A binder to this site on the DUF3781 domain-containing protein from Prevotella has to deal with a chemically mixed surface. Leucines, isoleucines and a phenylalanine lie among glutamates and histidines, spread over helices, strands and loops. The problem is to cover the nonpolar side chains without depriving their polar neighbours of hydrogen-bond partners.

Target sequence: MIIEKLCYTELVYDRINRKLGLHLSPHEIESFVSEIIESTDDAHIQKRGKNYYVTNDAAHVRIRVNSFKYGVITVDII

The starting binder was a nanobody of 121 residues: QVQLQESGGGLVQPGGSLRLSCAASGRTLSDYNLSWFRQAPGKEREFVAVASPEGGFTFYADSVQGRFTVSRDDAKNTVYLQMNSLKPEDTAVYYCAIGGRFMFALSADYWGQGTQVTVSS

Predicted complex (target, then binder):
Amino acid sequence: MIIEKLCYTELVYDRINRKLGLHLSPHEIESFVSEIIESTDDAHIQKRGKNYYVTNDAAHVRIRVNSFKYGVITVDII
Amino acid sequence: QVQLQESGGGLVQPGGSLRLSCAASGRTLSDYNLSWFRQAPGKEREFVAVASPEGGFTFYADSVQGRFTVSRDDAKNTVYLQMNSLKPEDTAVYYCAIGGRFMFALSADYWGQGTQVTVSS
Repeated sequence: MIIEKLCYTELVYDRINRKLGLHLSPHEIESFVSEIIESTDDAHIQKRGKNYYVTNDAAHVRIRVNSFKYGVITVDII
Repeated sequence: QVQLQESGGGLVQPGGSLRLSCAASGRTLSDYNLSWFRQAPGKEREFVAVASPEGGFTFYADSVQGRFTVSRDDAKNTVYLQMNSLKPEDTAVYYCAIGGRFMFALSADYWGQGTQVTVSS
């Protein structure tokens, strides 16, 4: 599963906090990303080029994950 | 302009419960993430919980997971925070906020005046 393979760089935690307007700890960010992915129907997880796009319309967020190394790239408000 | 009014705070013993309410006016908020924050004396404001539209997603800070429940009533433009198993560490002023759509516009004017929760034995 994508969740089990996710990895995070130090810089992505700060990026995600800035995008969400929050001050979550690294563990809270990882839990947030995992819960969004778990709550997102597989039909809304799409590979586009080198990235997976996890779109959760109810939560108004989209997560981008590199498809090769499963690095979390960013979270976007949609 | 959106206005937020928190209520339901008070003094409670450890292990007790409180239910906070936050009513919004000035805009229909059914499409927005609605969240709770808190600020203890001498500390920065910290995230507590968020509820997405339609109840599709909730998320909680680690310190409150399993004890607090956020919910919303979109017909009343109101978000709730049910707080169970309260601890002295939960003592703070609790604020509600519109999350997700106001990240870059957040300021002191965005937050209501808050409601005090005091947990003391």

All structures and outcomes were computed rather than measured, with the effect of each change judged from how a predictive model rated the interface. Residues are numbered sequentially along each chain, not by an antibody scheme. Each step mutated the incumbent, meaning the best design up to that point.

## Step 1: Positions 56 and 59

With Gly56Ser and Phe59Leu, both in CDR2, predicted affinity fell sharply, and the starting design remained the incumbent. The binder's Phe59 had rested against Glu28, Ser31, Phe32 and Glu35 on a target helix, whereas Gly56 only grazed target Ala58. The variant could not be placed reliably, so its contacts were unknown. Leucine may have covered the helix less well than a flat ring, although the serine could also have contributed.

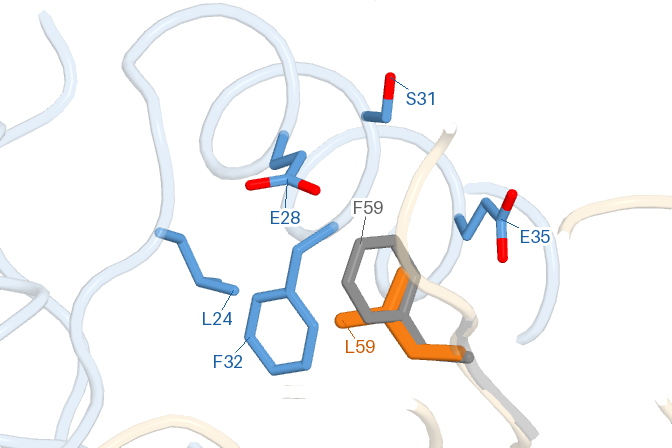
Phe59Leu, overlaid on the earlier pose near target Glu28, Ser31, Phe32 and Glu35, with the old side chain gray, the new one orange and target residues blue. Throughout, dashed lines are the polar contacts of just the one model drawn; only those that persist from model to model count as bonds in the text.

## Step 2: Positions 33 and 53

Asn33Met in CDR1 and Pro53Tyr in CDR2 were predicted to be beneficial, and both were carried forward. Asn33 had hydrogen-bonded to the backbone of target Ala59, and Pro53 had touched target Ala58. Both replacements packed against target His60 instead, and binder Leu106 gained contact with target Gly21.

In exchange, the binder lost the hydrogen bond from its Asp31 backbone to His60, along with the packing of Ser52 on target Ala59 and of Phe59 on target Glu28. Enclosing the histidine with larger side chains plausibly outweighed these losses, but neither mutation was tested alone.

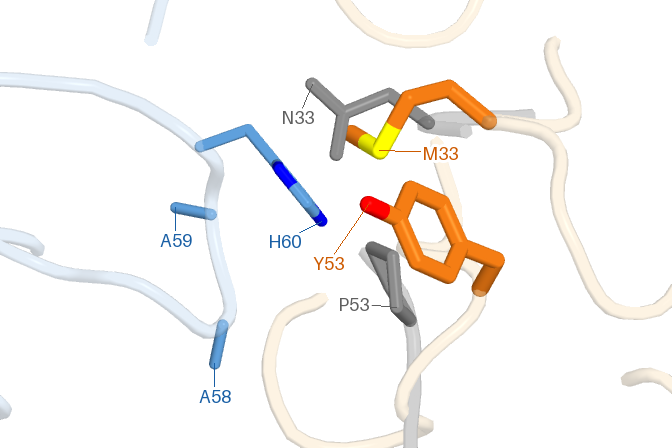
Asn33Met and Pro53Tyr beside target Ala58, Ala59 and His60.

## Step 3: Two tyrosines

Phe57Tyr in CDR2 and Phe104Tyr in CDR3 were predicted to be strongly deleterious and were not kept. Phe57 had sat against target Phe32, Ile36 and Ala59, and Phe104 against target Leu20, Leu22 and Phe32. No dependable binding geometry emerged for the variant. Each mutation added only a hydroxyl, which suggested that at least one of these nonpolar settings lacked the room or the hydrogen-bond partner for it.

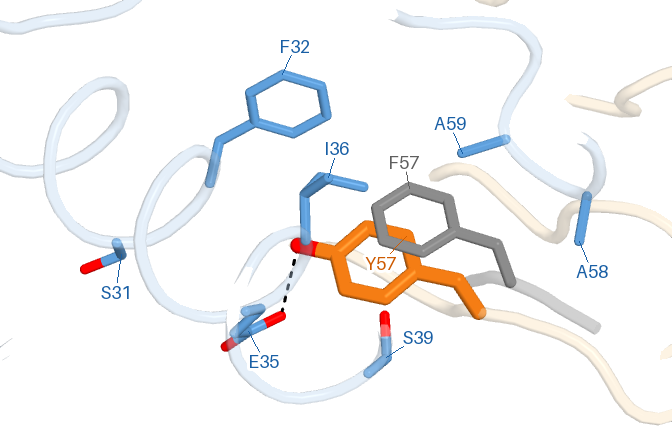
Phe57Tyr among target residues including Phe32, Glu35, Ile36 and Ala59.

## Step 4: Positions 57 and 105

Predicted affinity fell steeply with Phe57Ile and Ala105Gln, leaving the incumbent in place. Ala105 in CDR3 had only brushed target Leu20, Gly21 and Leu22, and the new complex was too uncertain to interpret. A branched isoleucine may have fitted poorly where the Phe57 ring met target Phe32 and Ile36, or the longer, polar glutamine may have been unwelcome near the leucines.

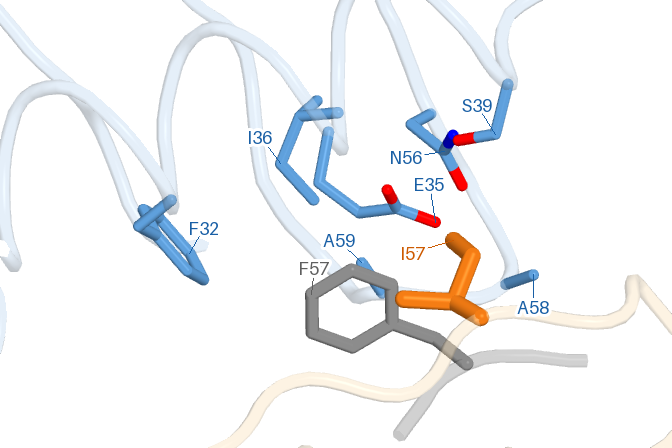
Phe57Ile with target Phe32, Ile36, Ala58 and Ala59 nearby.

## Step 5: Positions 53 and 105

Tyr53Leu with Ala105Ile caused a large fall in predicted affinity, and the pair was dropped. The first mutation removed the ring that lay on target His60, while the second added bulk where alanine had just reached target Leu20 through Leu22. Lost packing and crowding were both possible, but without a trustworthy model of the complex they could not be told apart.

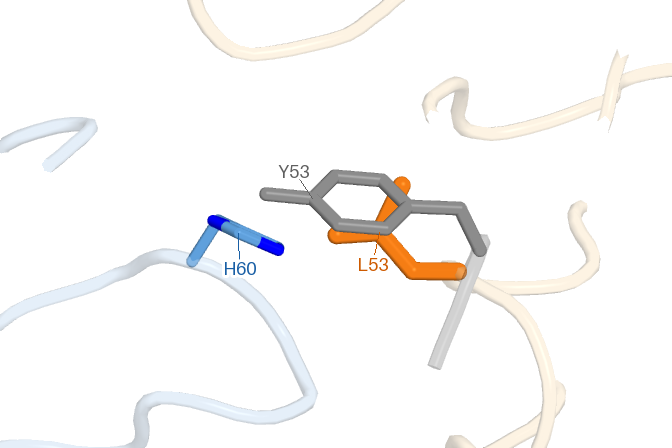
Tyr53Leu, superimposed on the earlier pose beside target His60.

## Step 6: Positions 57 and 101

The combination of Phe57Met and Arg101Leu was predicted to be highly deleterious, so the incumbent stood. Arg101 in CDR3 had made only glancing contact with target His60 and Ile78, and the variant found no convincing position on the target. Methionine kept position 57 hydrophobic, but a flexible chain may have been a poor substitute for a rigid ring against target Phe32 and Ile36. Losing the arginine's charge was another possible cause.

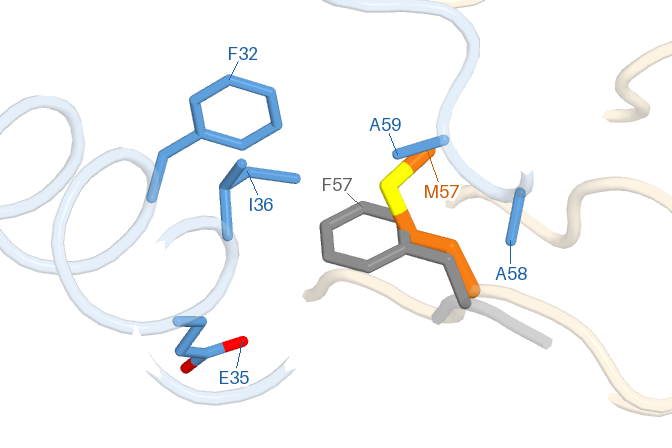
Phe57Met, overlaid on the earlier pose near target Phe32, Ile36 and Ala59.

## Step 7: Two prolines

Phe57Pro and Phe59Pro sent predicted affinity far below the incumbent's and were discarded. The two rings had together covered the target helix at Ser31, Phe32, Glu35 and Ile36, and no reliable contacts could be assigned to their replacements. Proline offers much less surface and restricts the backbone, so both the packing and the shape of CDR2 probably suffered.

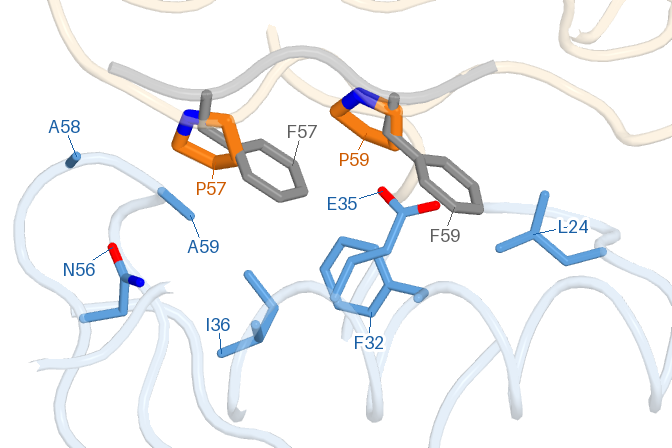
Phe57Pro and Phe59Pro, laid onto the earlier pose by target Leu24, Phe32, Glu35 and Ile36.

## Step 8: Positions 53 and 59

When Tyr53Asp was paired with Phe59Tyr, predicted affinity fell heavily, and neither was retained. Aspartate put a short, charged group where a ring had met target His60. Tyrosine added a hydroxyl to the ring lying along target Ser31, Phe32 and Glu35. The variant's placement was uncertain, and the pairing left open whether Tyr59 alone would have been tolerated.

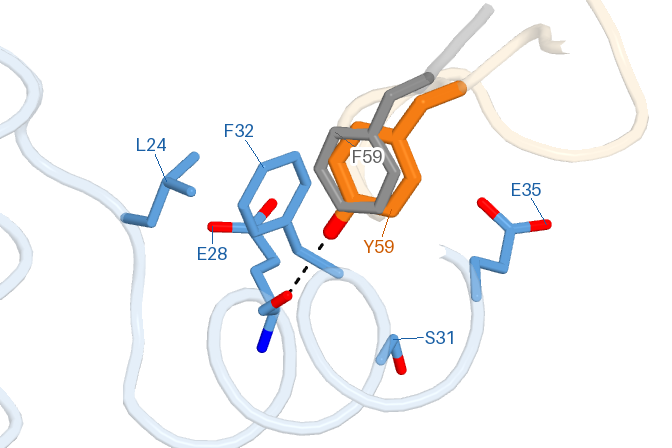
Phe59Tyr alongside target Leu24, Glu28, Ser31, Phe32 and Glu35.

## Step 9: Two glycines

Tyr53Gly and Phe57Gly were predicted to be severely deleterious, and the incumbent was unchanged. These mutations deleted the side chains that had met target His60 and the patch formed by target Phe32, Ile36 and Ala59. No well-defined complex resulted, consistent with a loop that had lost packing surface and become more flexible.

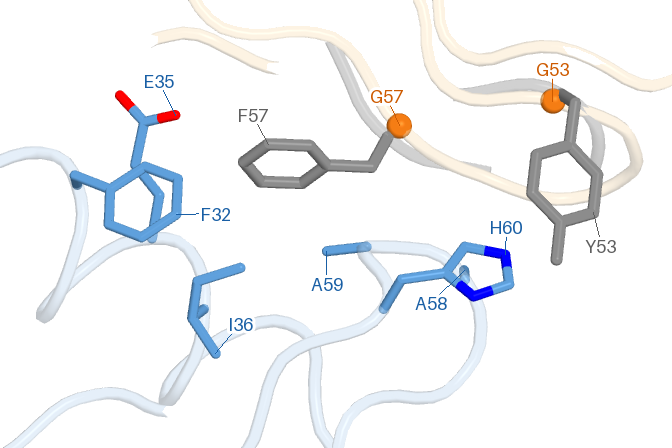
Tyr53Gly and Phe57Gly, superimposed on the earlier pose near target Phe32, Ile36, Ala59 and His60.

## Step 10: Positions 54 and 104

A large fall in predicted affinity followed Glu54Phe and Phe104Ile, which were set aside. Glu54 in CDR2 had no consistent partner on the target, while Phe104 had lain against target Leu20, Leu22 and Phe32. The variant's contacts could not be established. Isoleucine may have filled the ring's space poorly, although replacing a charged loop residue with phenylalanine could have carried its own cost.

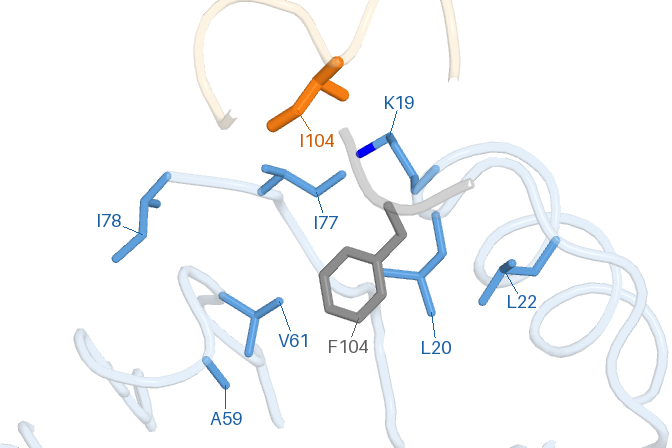
Phe104Ile, overlaid on the earlier pose among target Leu20, Leu22, Val61 and Ile77.

## Step 11: Positions 53 and 102

With Tyr53Asn and Phe102Trp, predicted affinity rose sharply, and this variant became the incumbent. Phe102 in CDR3 had packed only against target Ile77. Tryptophan kept that contact, extended to target Leu20, Leu22, Phe32 and Val61, and hydrogen-bonded to the backbone of target Ala59. Asn53 replaced the tyrosine's packing on target His60 with a hydrogen bond, while binder Leu106 lost touch with target Gly21.

The indole seemed well suited to this spot, because it combines a broad nonpolar face with an NH that can donate to a backbone carbonyl. Its share of the gain could not, however, be separated from that of Asn53.

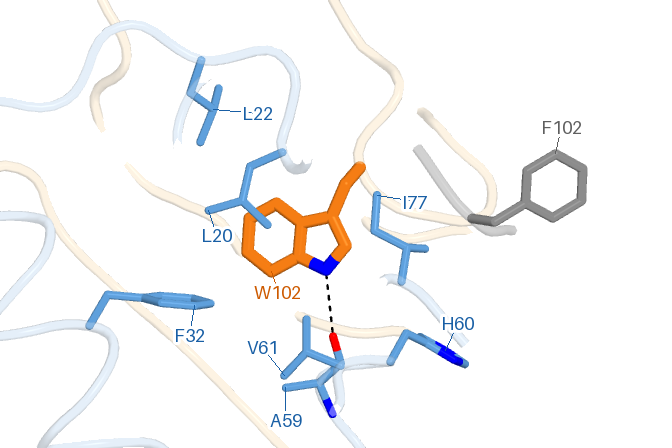
Phe102Trp, with the old binder laid onto the new pose, among target Leu20, Leu22, Phe32, Ala59, Val61 and Ile77.

## Step 12: Positions 100 and 101

Gly100Ala and Arg101Lys in CDR3 were predicted to be neutral and were not adopted. Alanine, like glycine, only skimmed target His60. Arg101 had by now packed against target His60 and Ile78, whereas lysine lay against Ile77 and Ile78 and hydrogen-bonded to the latter's backbone.

Binder Met103 gained a backbone-to-backbone hydrogen bond with target Leu20 and contact with Ile77. Meanwhile, Ser52 lost its hydrogen bond to the backbone of target Ala58, and Asp62 lost its packing on target His27. The gains and losses appeared to cancel.

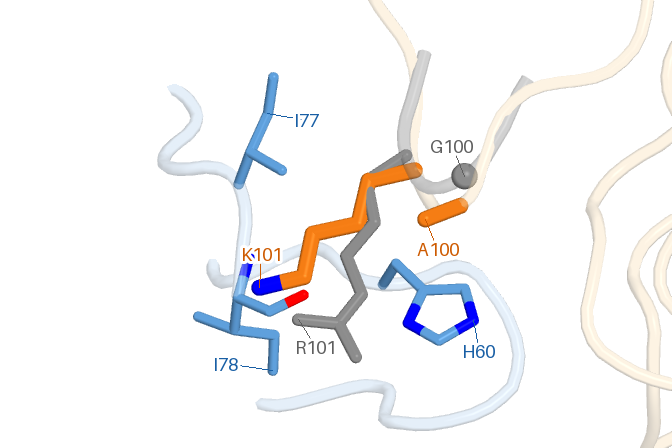
Gly100Ala and Arg101Lys near target His60, Ile77 and Ile78.

## Step 13: Positions 56 and 100

Predicted affinity held about level with Gly56Asp and Gly100Asp, so the incumbent stayed. Asp56 lightly touched target Ala58, where glycine had made no persistent contact, and Asp100 gave up the glycine's marginal contact with target His60. The hydrogen bond from binder Ser52 to Ala58 was also lost. Both positions were peripheral, which may have let the new charges remain in water.

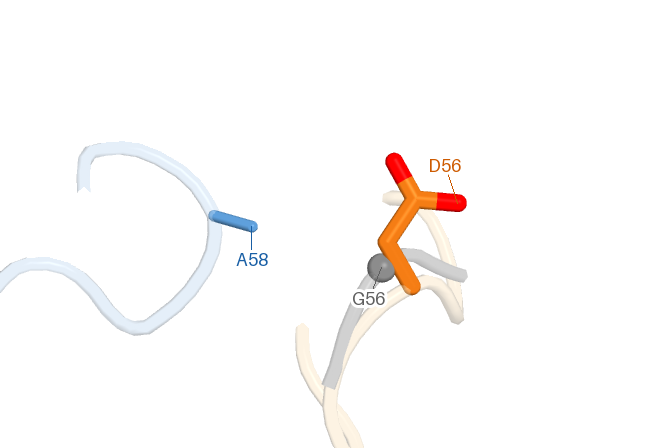
Gly56Asp next to target Ala58.

## Step 14: Positions 58 and 100

Thr58Pro and Gly100Ile were predicted to be strongly deleterious and went no further. Binder Thr58 had scarcely reached target Glu35, and Gly100 had scarcely reached target His60. These slight contacts did not explain the result, and the variant gave no credible complex. Proline may have distorted the backbone between the binder's Phe57 and Phe59, or branched isoleucine may have strained CDR3 where alanine and aspartate had not.

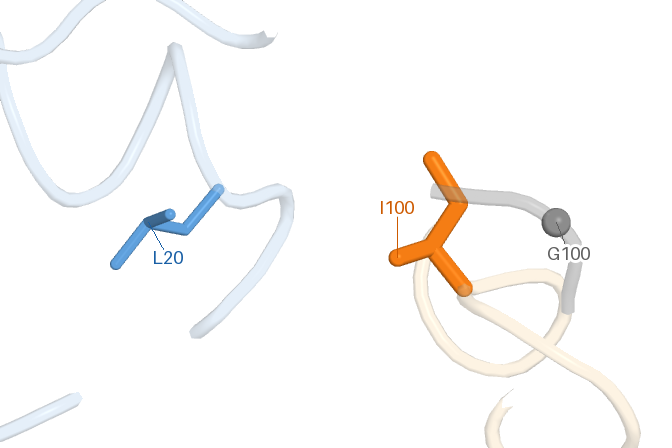
Gly100Ile, superimposed on the earlier pose with target Leu20.

## Step 15: Positions 52 and 53

Ser52Asp and Asn53Asp made predicted affinity fall a long way, and both were rejected. Ser52 had hydrogen-bonded to the backbone of target Ala58, but Asp52 merely packed against that residue. Asn53 had hydrogen-bonded to target His60, but Asp53 had no lasting contact. Binder Phe59 also lost its packing on target Glu35.

A charged aspartate side chain cannot donate a hydrogen bond, and adjacent carboxylates repel each other. Since the Ser52 bond had disappeared without a net penalty in steps 12 and 13, the lost His60 bond or the added charges seemed the likelier causes.

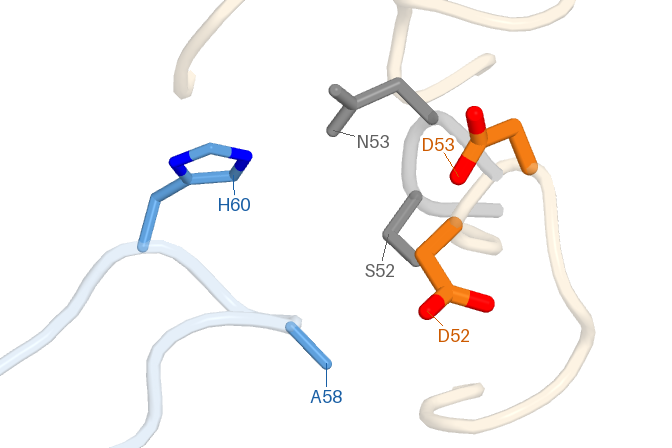
Ser52Asp and Asn53Asp beside target Ala58 and His60.

## Step 16: Positions 59 and 102

For Phe59Leu with Trp102Ile, the fall in predicted affinity was large, and the incumbent was kept. The variant could not be positioned with confidence. Isoleucine lacked both the indole's reach from target Leu20 to Ile77 and its donor for the target Ala59 backbone. Leucine removed the ring from target Ser31, Phe32 and Glu35, as in step 1, so either mutation might have been enough.

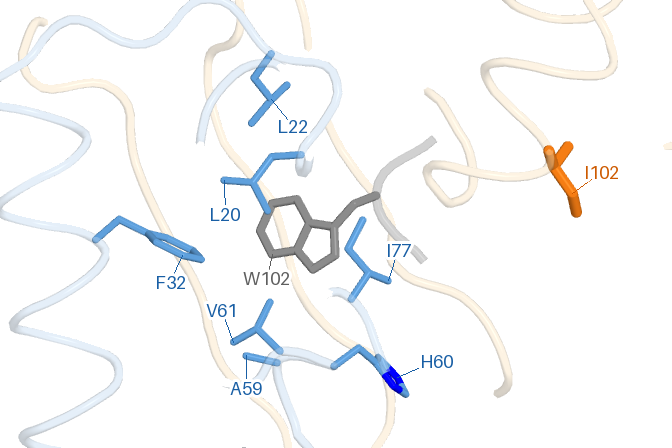
Trp102Ile, overlaid on the earlier pose among target Leu20, Leu22, Phe32, Ala59, Val61 and Ile77.

## Step 17: Positions 33 and 56

Met33Val and Gly56Met were predicted to be highly deleterious and were not carried forward. Val33 still packed against target His60, as methionine had, and Met56 made faint contact with target Ala58 where glycine had no regular partner. The contacts therefore did not account for the loss. The shorter valine may have covered the histidine less fully, or methionine may have disturbed the CDR2 turn, although aspartate had been tolerated there.

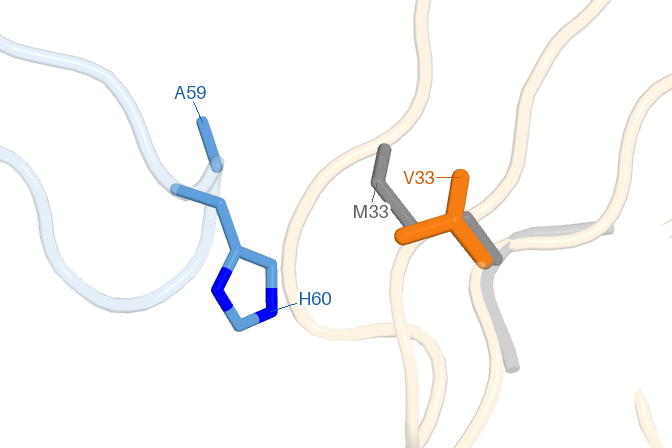
Met33Val next to target Ala59 and His60.

## The resulting design

The best design overall came from step 11. It differed from the start by Asn33Met, Pro53Asn and Phe102Trp, had a confidently modelled interface, and showed far higher predicted affinity.

Final sequence: QVQLQESGGGLVQPGGSLRLSCAASGRTLSDYMLSWFRQAPGKEREFVAVASNEGGFTFYADSVQGRFTVSRDDAKNTVYLQMNSLKPEDTAVYYCAIGGRWMFALSADYWGQGTQVTVSS

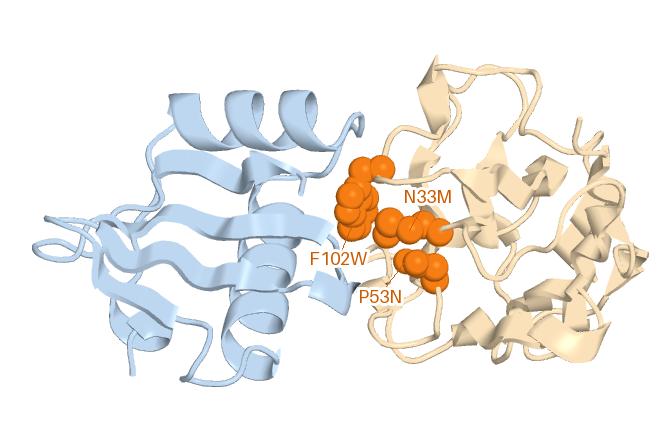
The whole final complex, with the target pale blue, the binder pale orange and the side chains introduced by Asn33Met, Pro53Asn and Phe102Trp as orange spheres.

## What the predictions favoured

The predictions favoured aromatic side chains gathered around target Phe32. Binder Trp102 spanned the hydrophobic patch from target Leu20 to Ile77 while hydrogen-bonding to the target backbone, and phenylalanines at 57 and 59 covered the helix. At target His60, the preferred arrangement was packing from binder Met33 and Arg101, with a hydrogen bond from an uncharged Asn53. Binder Ser52 added an apparently dispensable bond to the target Ala58 backbone. The framework also took part, although it was never varied: Phe37 and Phe47 met target Leu22, Phe47 also reached Leu24, and Asp62 hydrogen-bonded to target His27 and Glu28.

Every variant that replaced binder Phe57, Phe59, Phe104 or Trp102 was predicted to bind much more weakly, even when the substitute was chemically similar. The predictions also argued against paired aspartates at 52 and 53, prolines from 57 to 59, and Val33 combined with Met56. Positions 56, 100 and 101 accepted some changes without improving. Because mutations always came in pairs, the preference at any single position remained an inference, but the overall pattern favoured keeping the rings on the nonpolar surface and placing uncharged hydrogen-bonding groups at its edge.